# Substitutions in a minibinder against a Thermoplasmata DUF1573 protein

An arginine, set among the hydrophobic side chains of an exposed strand, distinguished the binding site on the target, a DUF1573 domain-containing protein from Thermoplasmata.

Target sequence: MKGRNGKVMVAIVLSALFASSMNITGTSASTMSHHNNDFELYIEGGIGLTIGAINYGNHTLQVNFTITVGIIRPPMSGEFYVPPGQGHELRIINPFSLPLPITVTLSAENESITRSGIVIFIFVIFFD

Starting 81-residue minibinder: DWYIYEDVDEEEVERVLEEVLEENPGDSVEEIFKKAIKKMREIDPDKWLVYAGEFIRYLKRRGLMSEEVLLAYAIAFLEDN

Predicted starting complex, target first:
Amino acid sequence: MKGRNGKVMVAIVLSALFASSMNITGTSASTMSHHNNDFELYIEGGIGLTIGAINYGNHTLQVNFTITVGIIRPPMSGEFYVPPGQGHELRIINPFSLPLPITVTLSAENESITRSGIVIFIFVIFFD
Amino acid sequence: DWYIYEDVDEEEVERVLEEVLEENPGDSVEEIFKKAIKKMREIDPDKWLVYAGEFIRYLKRRGLMSEEVLLAYAIAFLEDN
């Protein structure tokens, strides 16, 4: 049996997203980055969450991330490594999220960026 | 819940959509999208939702995104669960 509550939720989410002119799909305003001579870190919303780094340096870069969704759940955290001269990114998707706050922090070598916003359905919308 | 994917192959997403379009030249974008999702569910049932999201992103970049596509995605998700 298909869930009636799920269908109602989908209708509400799609109506809200359509009314907002679909800016949620990862327009230029949805990306925040930190750049220096050795590397760039970036966080992008839109369809799901994209976090990544570009390593301009000559040693492997360890990038750490923390993602907090809602106020009760513990944060998701982890790391990835970017070889010299390369980029690496993670695509992180909740295929069907209730409207919840989200905070994302990405850090490497004592540098960090943080974005906060809302996740709804498959979309991540950052407020900045 | 939340799924993490490394280095998603956007060229494969485009190839799948283009193959479905070539196989079904009279279909609407919504019908192409539904068939592409079905193809990915058969190929990689663990990742079909992430590819559906990438299909939506591709369609948006091409100016082909619509309410019908988003509804088709939502219905496909609900039917799977």

The binder's first strand paired with the target backbone at Arg91 and Ile93, while its third and fourth helices lay against the surrounding surface. All structures and outcomes reported here were computed predictions, not measurements. Each variant was compared with the baseline, the best design up to that point.

## 1. p.Val8Gln

In essence, p.Val8Gln left predicted binding as it was. Binder Val8, in the loop after the first strand, had rested against target Arg91, whereas glutamine found no lasting partner. The pose shifted, giving up contacts with target His88 and Leu90 while gaining others, which may have compensated. The starting design remained the baseline.

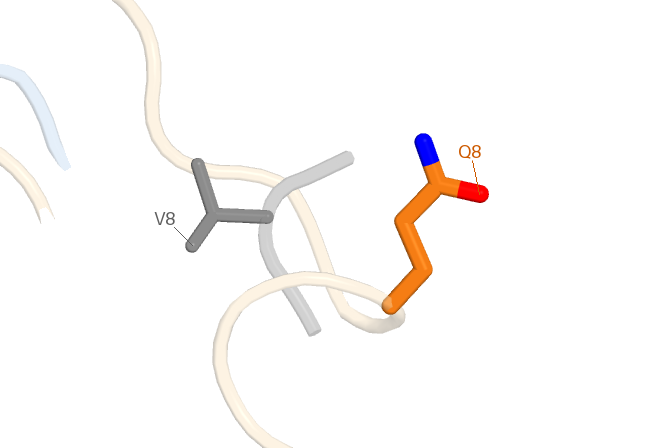
The p.Val8Gln site, old binder overlaid on the new pose, with the old side chain gray and the new orange; no target residue, otherwise blue, lay close enough to draw. The close-ups each come from a single predicted structure, whose polar contacts are dashed; the description keeps to bonds found in a majority of the models.

## 2. p.Trp2Asp

With p.Trp2Asp, the modelled binder appeared to bind less tightly. Binder Trp2, just before the first strand, had nestled among target Val69, Met76, Ile92, Ile93, Asn94, Ile102 and Val119. The variant could not be placed reliably and was dropped. A small, charged aspartate was probably a poor match for this largely hydrophobic pocket.

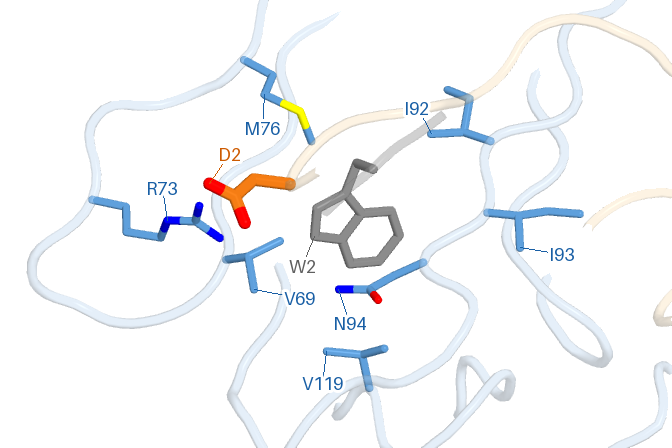
The p.Trp2Asp variant overlaid on the earlier pose, near target Val69, Met76, Ile92 and Val119.

## 3. p.Leu70Ala

When the binder took on p.Leu70Ala, its predicted engagement was impaired. Binder Leu70, in the fourth helix, had only grazed target Phe121 and Phe123, yet alanine left the pose uncertain. Such light contacts did not explain the result. Leucine was retained.

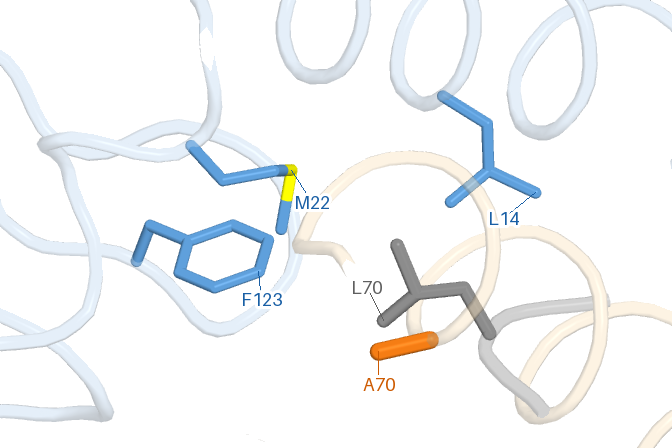
The p.Leu70Ala variant overlaid on the earlier pose, near target Leu14, Met22 and Phe123.

## 4. p.Tyr5Lys

The p.Tyr5Lys variant was expected to bind more weakly than the baseline. Binder Tyr5, in the first strand, had lain against target Arg91 and shared a backbone hydrogen bond with it. The variant had no dependable pose and was discarded; lysine's positive charge may have repelled the arginine.

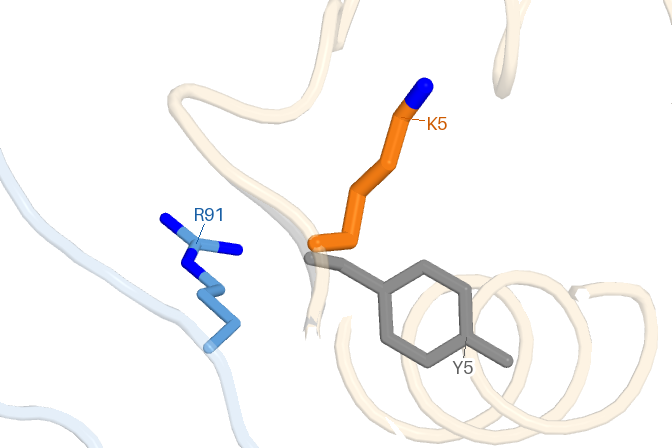
The p.Tyr5Lys substitution beside target Arg91.

## 5. p.Glu54Lys and p.Ala74Met

For the variant combining p.Glu54Lys and p.Ala74Met, computed binding was worse. Binder Glu54, in the third helix, had formed a salt bridge with target Arg91, while Ala74, in the fourth, had no stable contact. No clear pose emerged. Charge repulsion or methionine's bulk could have been responsible, but the two were not separated, and neither substitution was kept.

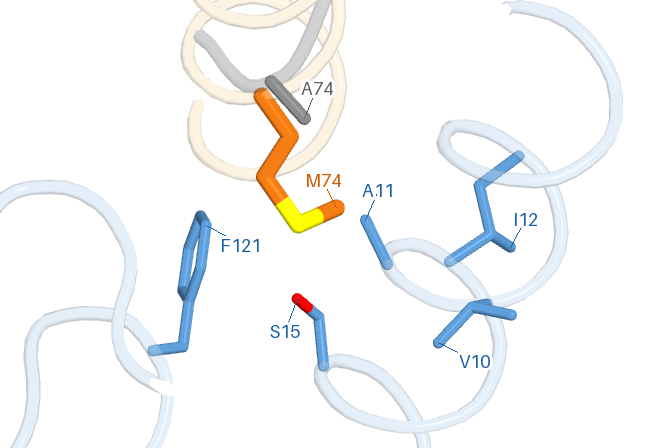
The p.Ala74Met substitution near target Val10, Ala11, Ser15 and Phe121.

## 6. p.Tyr5Val and p.Leu78Phe

The predicted interface for p.Tyr5Val with p.Leu78Phe was about equal to the baseline's. Binder Val5, a residue type well suited to strands, kept the backbone bond and packing with target Arg91 and also touched Ile93. In the fourth helix, binder Phe78 reached target Val10 and Phe96, where leucine had made no lasting contact. Binder Ile4, however, lost target Leu90 and Ile92, perhaps offsetting these gains. The baseline stood.

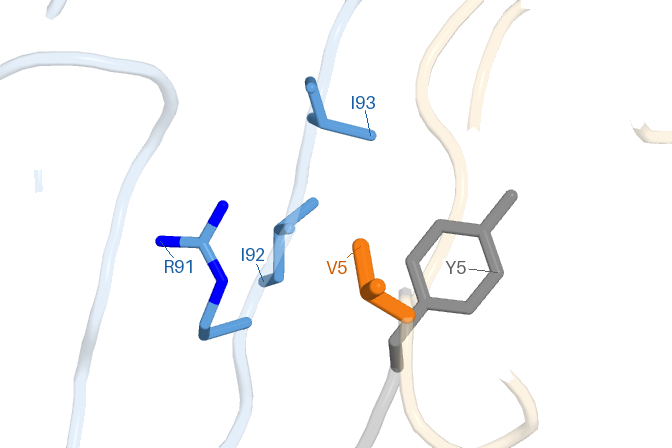
The p.Tyr5Val substitution alongside target Arg91, Ile92 and Ile93.

## 7. p.Leu71Tyr

The net effect of p.Leu71Tyr was to leave modelled binding about the same. Binder Leu71, in the fourth helix, had lacked a steady partner, and the larger tyrosine reached target Ala11. Elsewhere, binder Asp7 lost its hydrogen bonds to target His88 and Glu89. The substitution was not adopted.

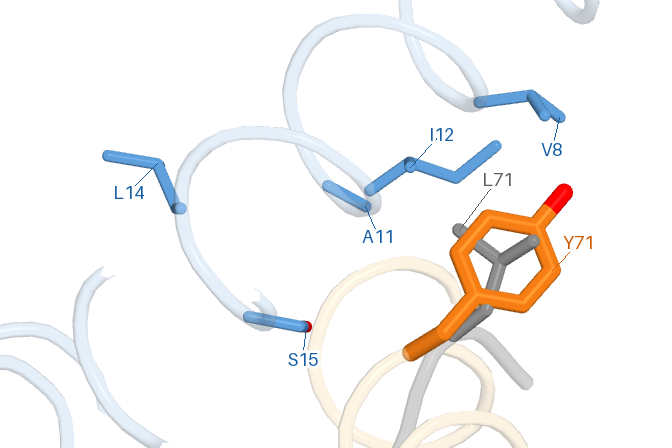
The p.Leu71Tyr substitution near target Ala11, Leu14 and Ser15.

## 8. p.Asp7Met and p.Leu70Trp

With p.Asp7Met and p.Leu70Trp, the binder was predicted to hold the target less tightly. Binder loop residue Asp7 had hydrogen-bonded to target His88 and the Glu89 backbone, while binder Leu70 had brushed target Phe121 and Phe123. The variant lacked a trustworthy pose and was set aside. Because the Asp7 bonds had been lost without evident cost in variant 7, crowding by tryptophan was a plausible but unproven cause.

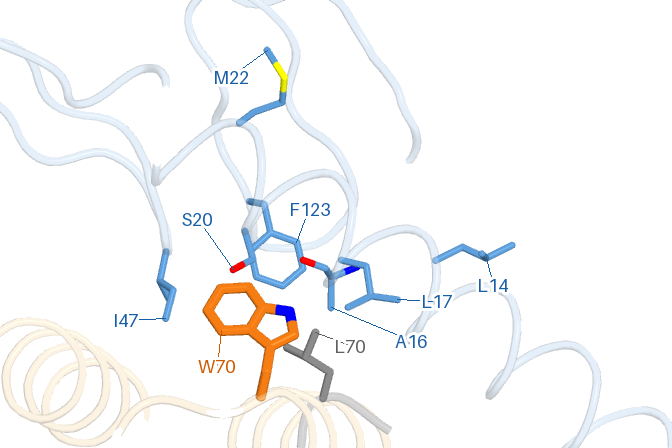
The p.Leu70Trp substitution among target Leu14, Met22, Ile47 and Phe123.

## 9. p.Asp1Ala

When the binder took on p.Asp1Ala, its computed engagement was preserved. At the binder's N terminus, both residues merely skimmed target Ile93, Asn94 and Pro95, suggesting that this side chain contributed little. Binder Asp7 again lost its hydrogen bonds, and the baseline was unchanged.

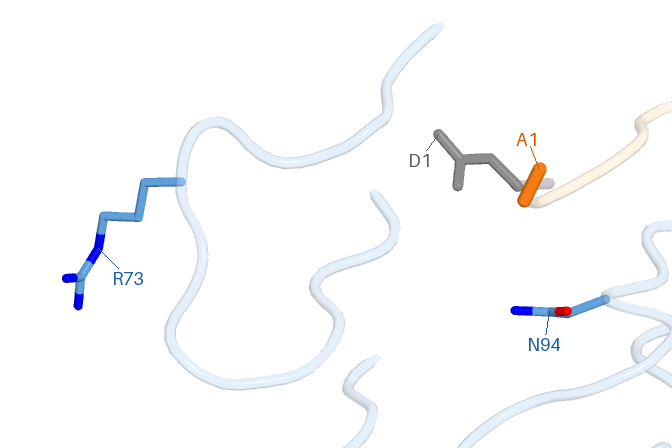
The p.Asp1Ala substitution near target Arg73 and Asn94.

## 10. p.Glu6Pro

The p.Glu6Pro variant was predicted to show weaker binding than the baseline. Binder Glu6, just past the first strand, had leaned on target His88 and Leu90. Proline gave no well-defined pose and was rejected. Its rigid ring and missing amide hydrogen may have disturbed the adjoining strand pairing.

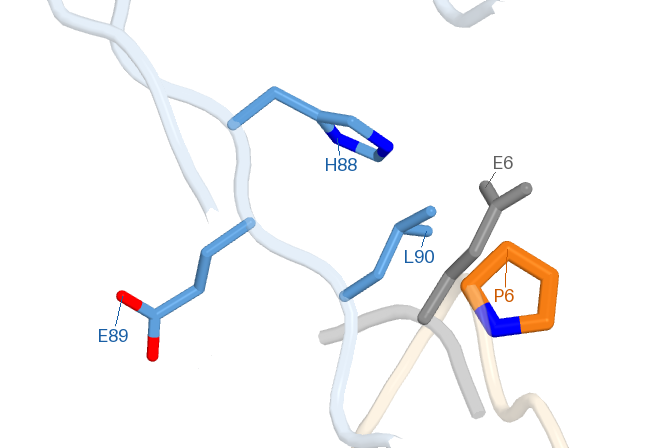
The p.Glu6Pro substitution beside target His88, Glu89 and Leu90.

## 11. p.Glu6Lys and p.Tyr73Gly

For the variant carrying p.Glu6Lys and p.Tyr73Gly, the modelled interface bound worse. Lysine reversed the charge beside target His88 and Leu90. Glycine removed a fourth-helix ring that had contacted target Phe121 and Ile122 and hydrogen-bonded to the Pro95 backbone, and it may also have loosened the helix. Either change could have accounted for the unresolved pose, and neither was carried forward.

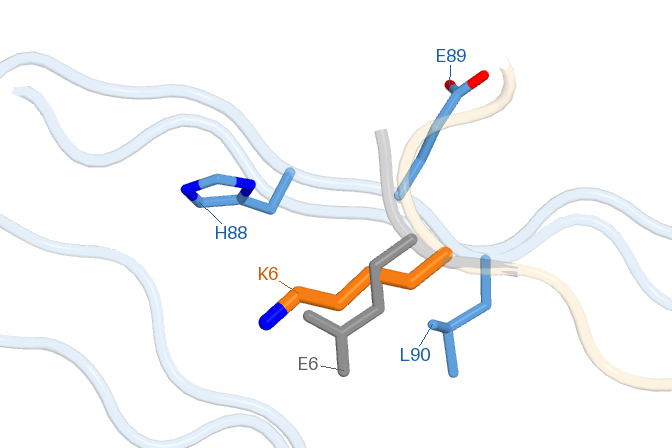
The p.Glu6Lys substitution beside target His88, Glu89 and Leu90.

## 12. p.Asp1Met and p.Lys60Phe

The computed interface for p.Asp1Met with p.Lys60Phe roughly matched the baseline's. Binder Met1 stayed as peripheral as aspartate. In the third helix, binder Phe60 settled against target Met22, a hydrophobic partner that lysine had scarcely reached. Binder Leu70 gained target Phe18, while binder Asp7 lost its bond to target His88. Neither substitution was retained.

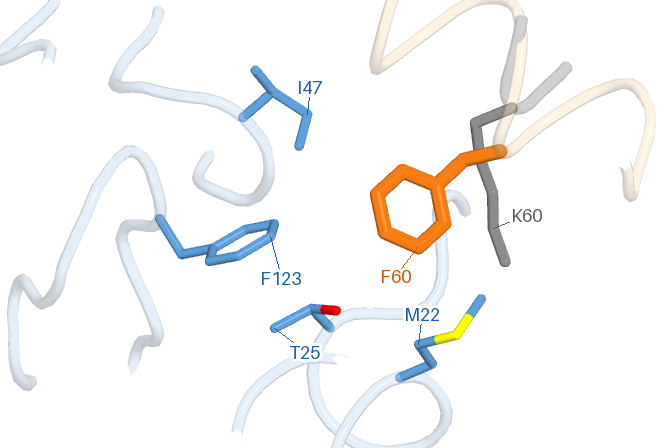
The p.Lys60Phe substitution near target Met22, Thr25, Ile47 and Phe123.

## 13. p.Ile56Glu

The effect of p.Ile56Glu was to boost predicted binding. Binder Ile56, in the third helix, had hardly met target Ile47. Glutamate lay against target Gly46 and hydrogen-bonded to the Ile47 backbone, suggesting that this glycine-flanked loop suited a polar partner.

The pose also shifted. Binder Phe33 reached target Ile47, and binder Leu49 reached target Ile93 and Ile122, while contacts with target His88 and Glu89 were lost. This variant became the baseline.

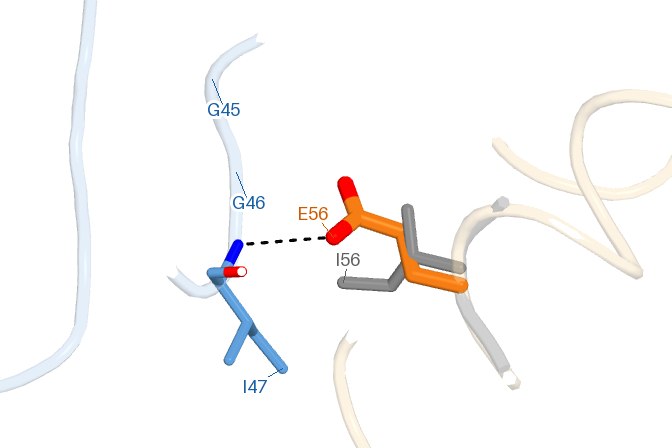
The p.Ile56Glu site, old binder overlaid on the new pose, with target Gly45, Gly46 and Ile47.

## 14. p.Gly53Gln

With p.Gly53Gln, the modelled binder appeared to bind far more tightly. Binder Gly53, one helical turn from Glu56, had made only marginal contact with target Ile47 and Arg91. Glutamine hydrogen-bonded to target Thr50 and to the backbone of target Ile47 and Leu49, and it packed against Ile47 and Ile93.

Its length probably filled a gap, and its amide, able to both donate and accept hydrogen bonds, seemed well matched to the exposed backbone. Binder Glu6, Val8 and Val50 also gained contacts with target Arg91, although binder Trp2 lost target Ile93. The substitution joined p.Ile56Glu in the baseline.

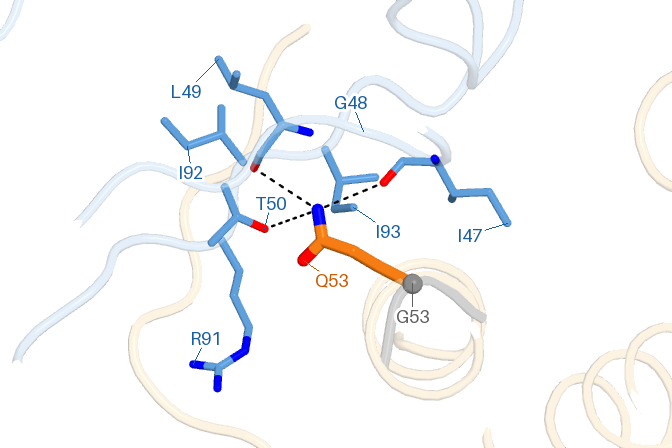
The p.Gly53Gln substitution among target Ile47, Leu49, Thr50, Arg91 and Ile93.

## 15. p.Lys60Arg

When the binder took on p.Lys60Arg, its engagement was expected to be preserved. In the baseline, binder Lys60 now hydrogen-bonded to target Ser30 and formed a salt bridge with Glu44. Arginine kept the charge but only skirted target Ser28, Ser30 and Glu44, suggesting that those specific bonds added little. Lysine stayed.

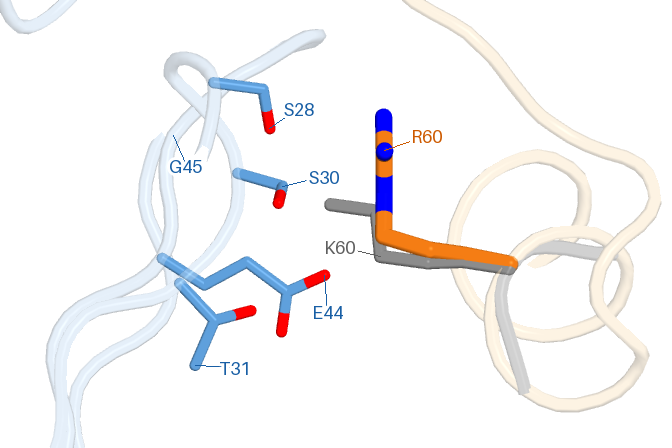
The p.Lys60Arg substitution near target Ser28, Ser30 and Glu44.

## 16. p.Tyr3Glu and p.Glu54Ala

The variant with p.Tyr3Glu and p.Glu54Ala was predicted to bind more strongly than the baseline. In the first strand, binder Glu3 kept the backbone bond to target Ile93 but lost tyrosine's packing against Pro95, which binder Trp2 now contacted. Binder Ala54 gave up the salt bridge with target Arg91, but also removed a negative charge near target Glu89, and binder Gln53 gained packing against Arg91.

Relief of that repulsion may have helped, although neither substitution was tested alone. Both were carried forward.

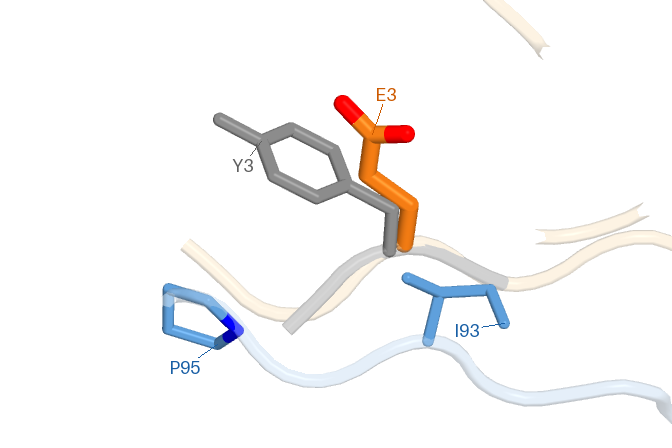
The p.Tyr3Glu substitution beside target Ile93 and Pro95.

## 17. p.Glu79Gln

For the p.Glu79Gln variant, computed binding was essentially no different. Binder Glu79, near the end of the fourth helix, had lightly touched target Lys7. Gln79 formed a hydrogen bond with it involving the backbone, apparently too peripheral to matter, and was not adopted.

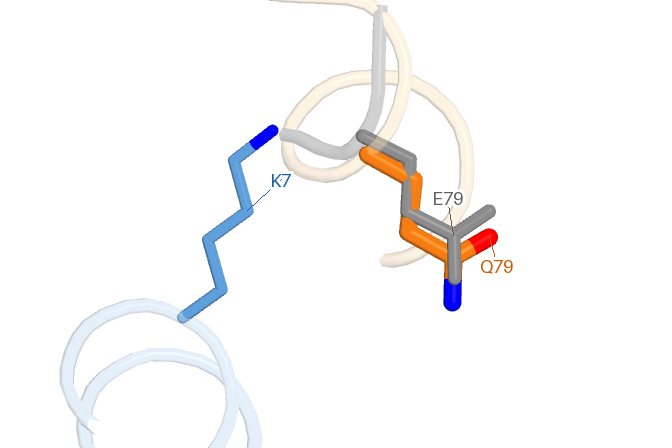
The p.Glu79Gln substitution beside target Lys7.

## What the predictions favored

The best design was variant 16, carrying p.Tyr3Glu, p.Gly53Gln, p.Glu54Ala and p.Ile56Glu. Its predicted binding was far better than the starting design's, and its interface was modelled with confidence.

Final sequence: DWEIYEDVDEEEVERVLEEVLEENPGDSVEEIFKKAIKKMREIDPDKWLVYAQAFERYLKRRGLMSEEVLLAYAIAFLEDN

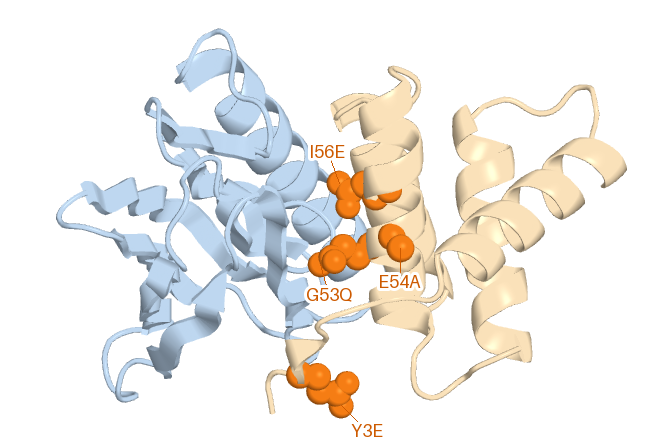
The whole final complex, with the target pale blue, the binder pale orange and side chains differing from the start as orange spheres.

The predictions favored a binder that anchored a large aromatic residue, Trp2, in the target's hydrophobic pocket and paired the backbone of positions 3 and 5 with target Ile93 and Arg91. Neither strand position appeared to require tyrosine. The clearest gains came from long polar side chains, binder Gln53 above all and also Glu56, that hydrogen-bonded to the target backbone around Ile47. Alanine sufficed at position 54, at least alongside Gln53 and Glu3. On the fourth helix, binder Leu70, Leu71, Tyr73, Phe77 and Leu78 covered a phenylalanine-rich target surface, with leucine faring best among the residues tried at position 70.

The predictions disfavored aspartate at binder position 2, lysine at position 5 beside target Arg91, proline at position 6 and alanine at position 70. Lysine at position 6 or 54, methionine at 7 or 74, tryptophan at 70 and glycine at 73 were disfavored only in pairs, so the case for avoiding each was less certain.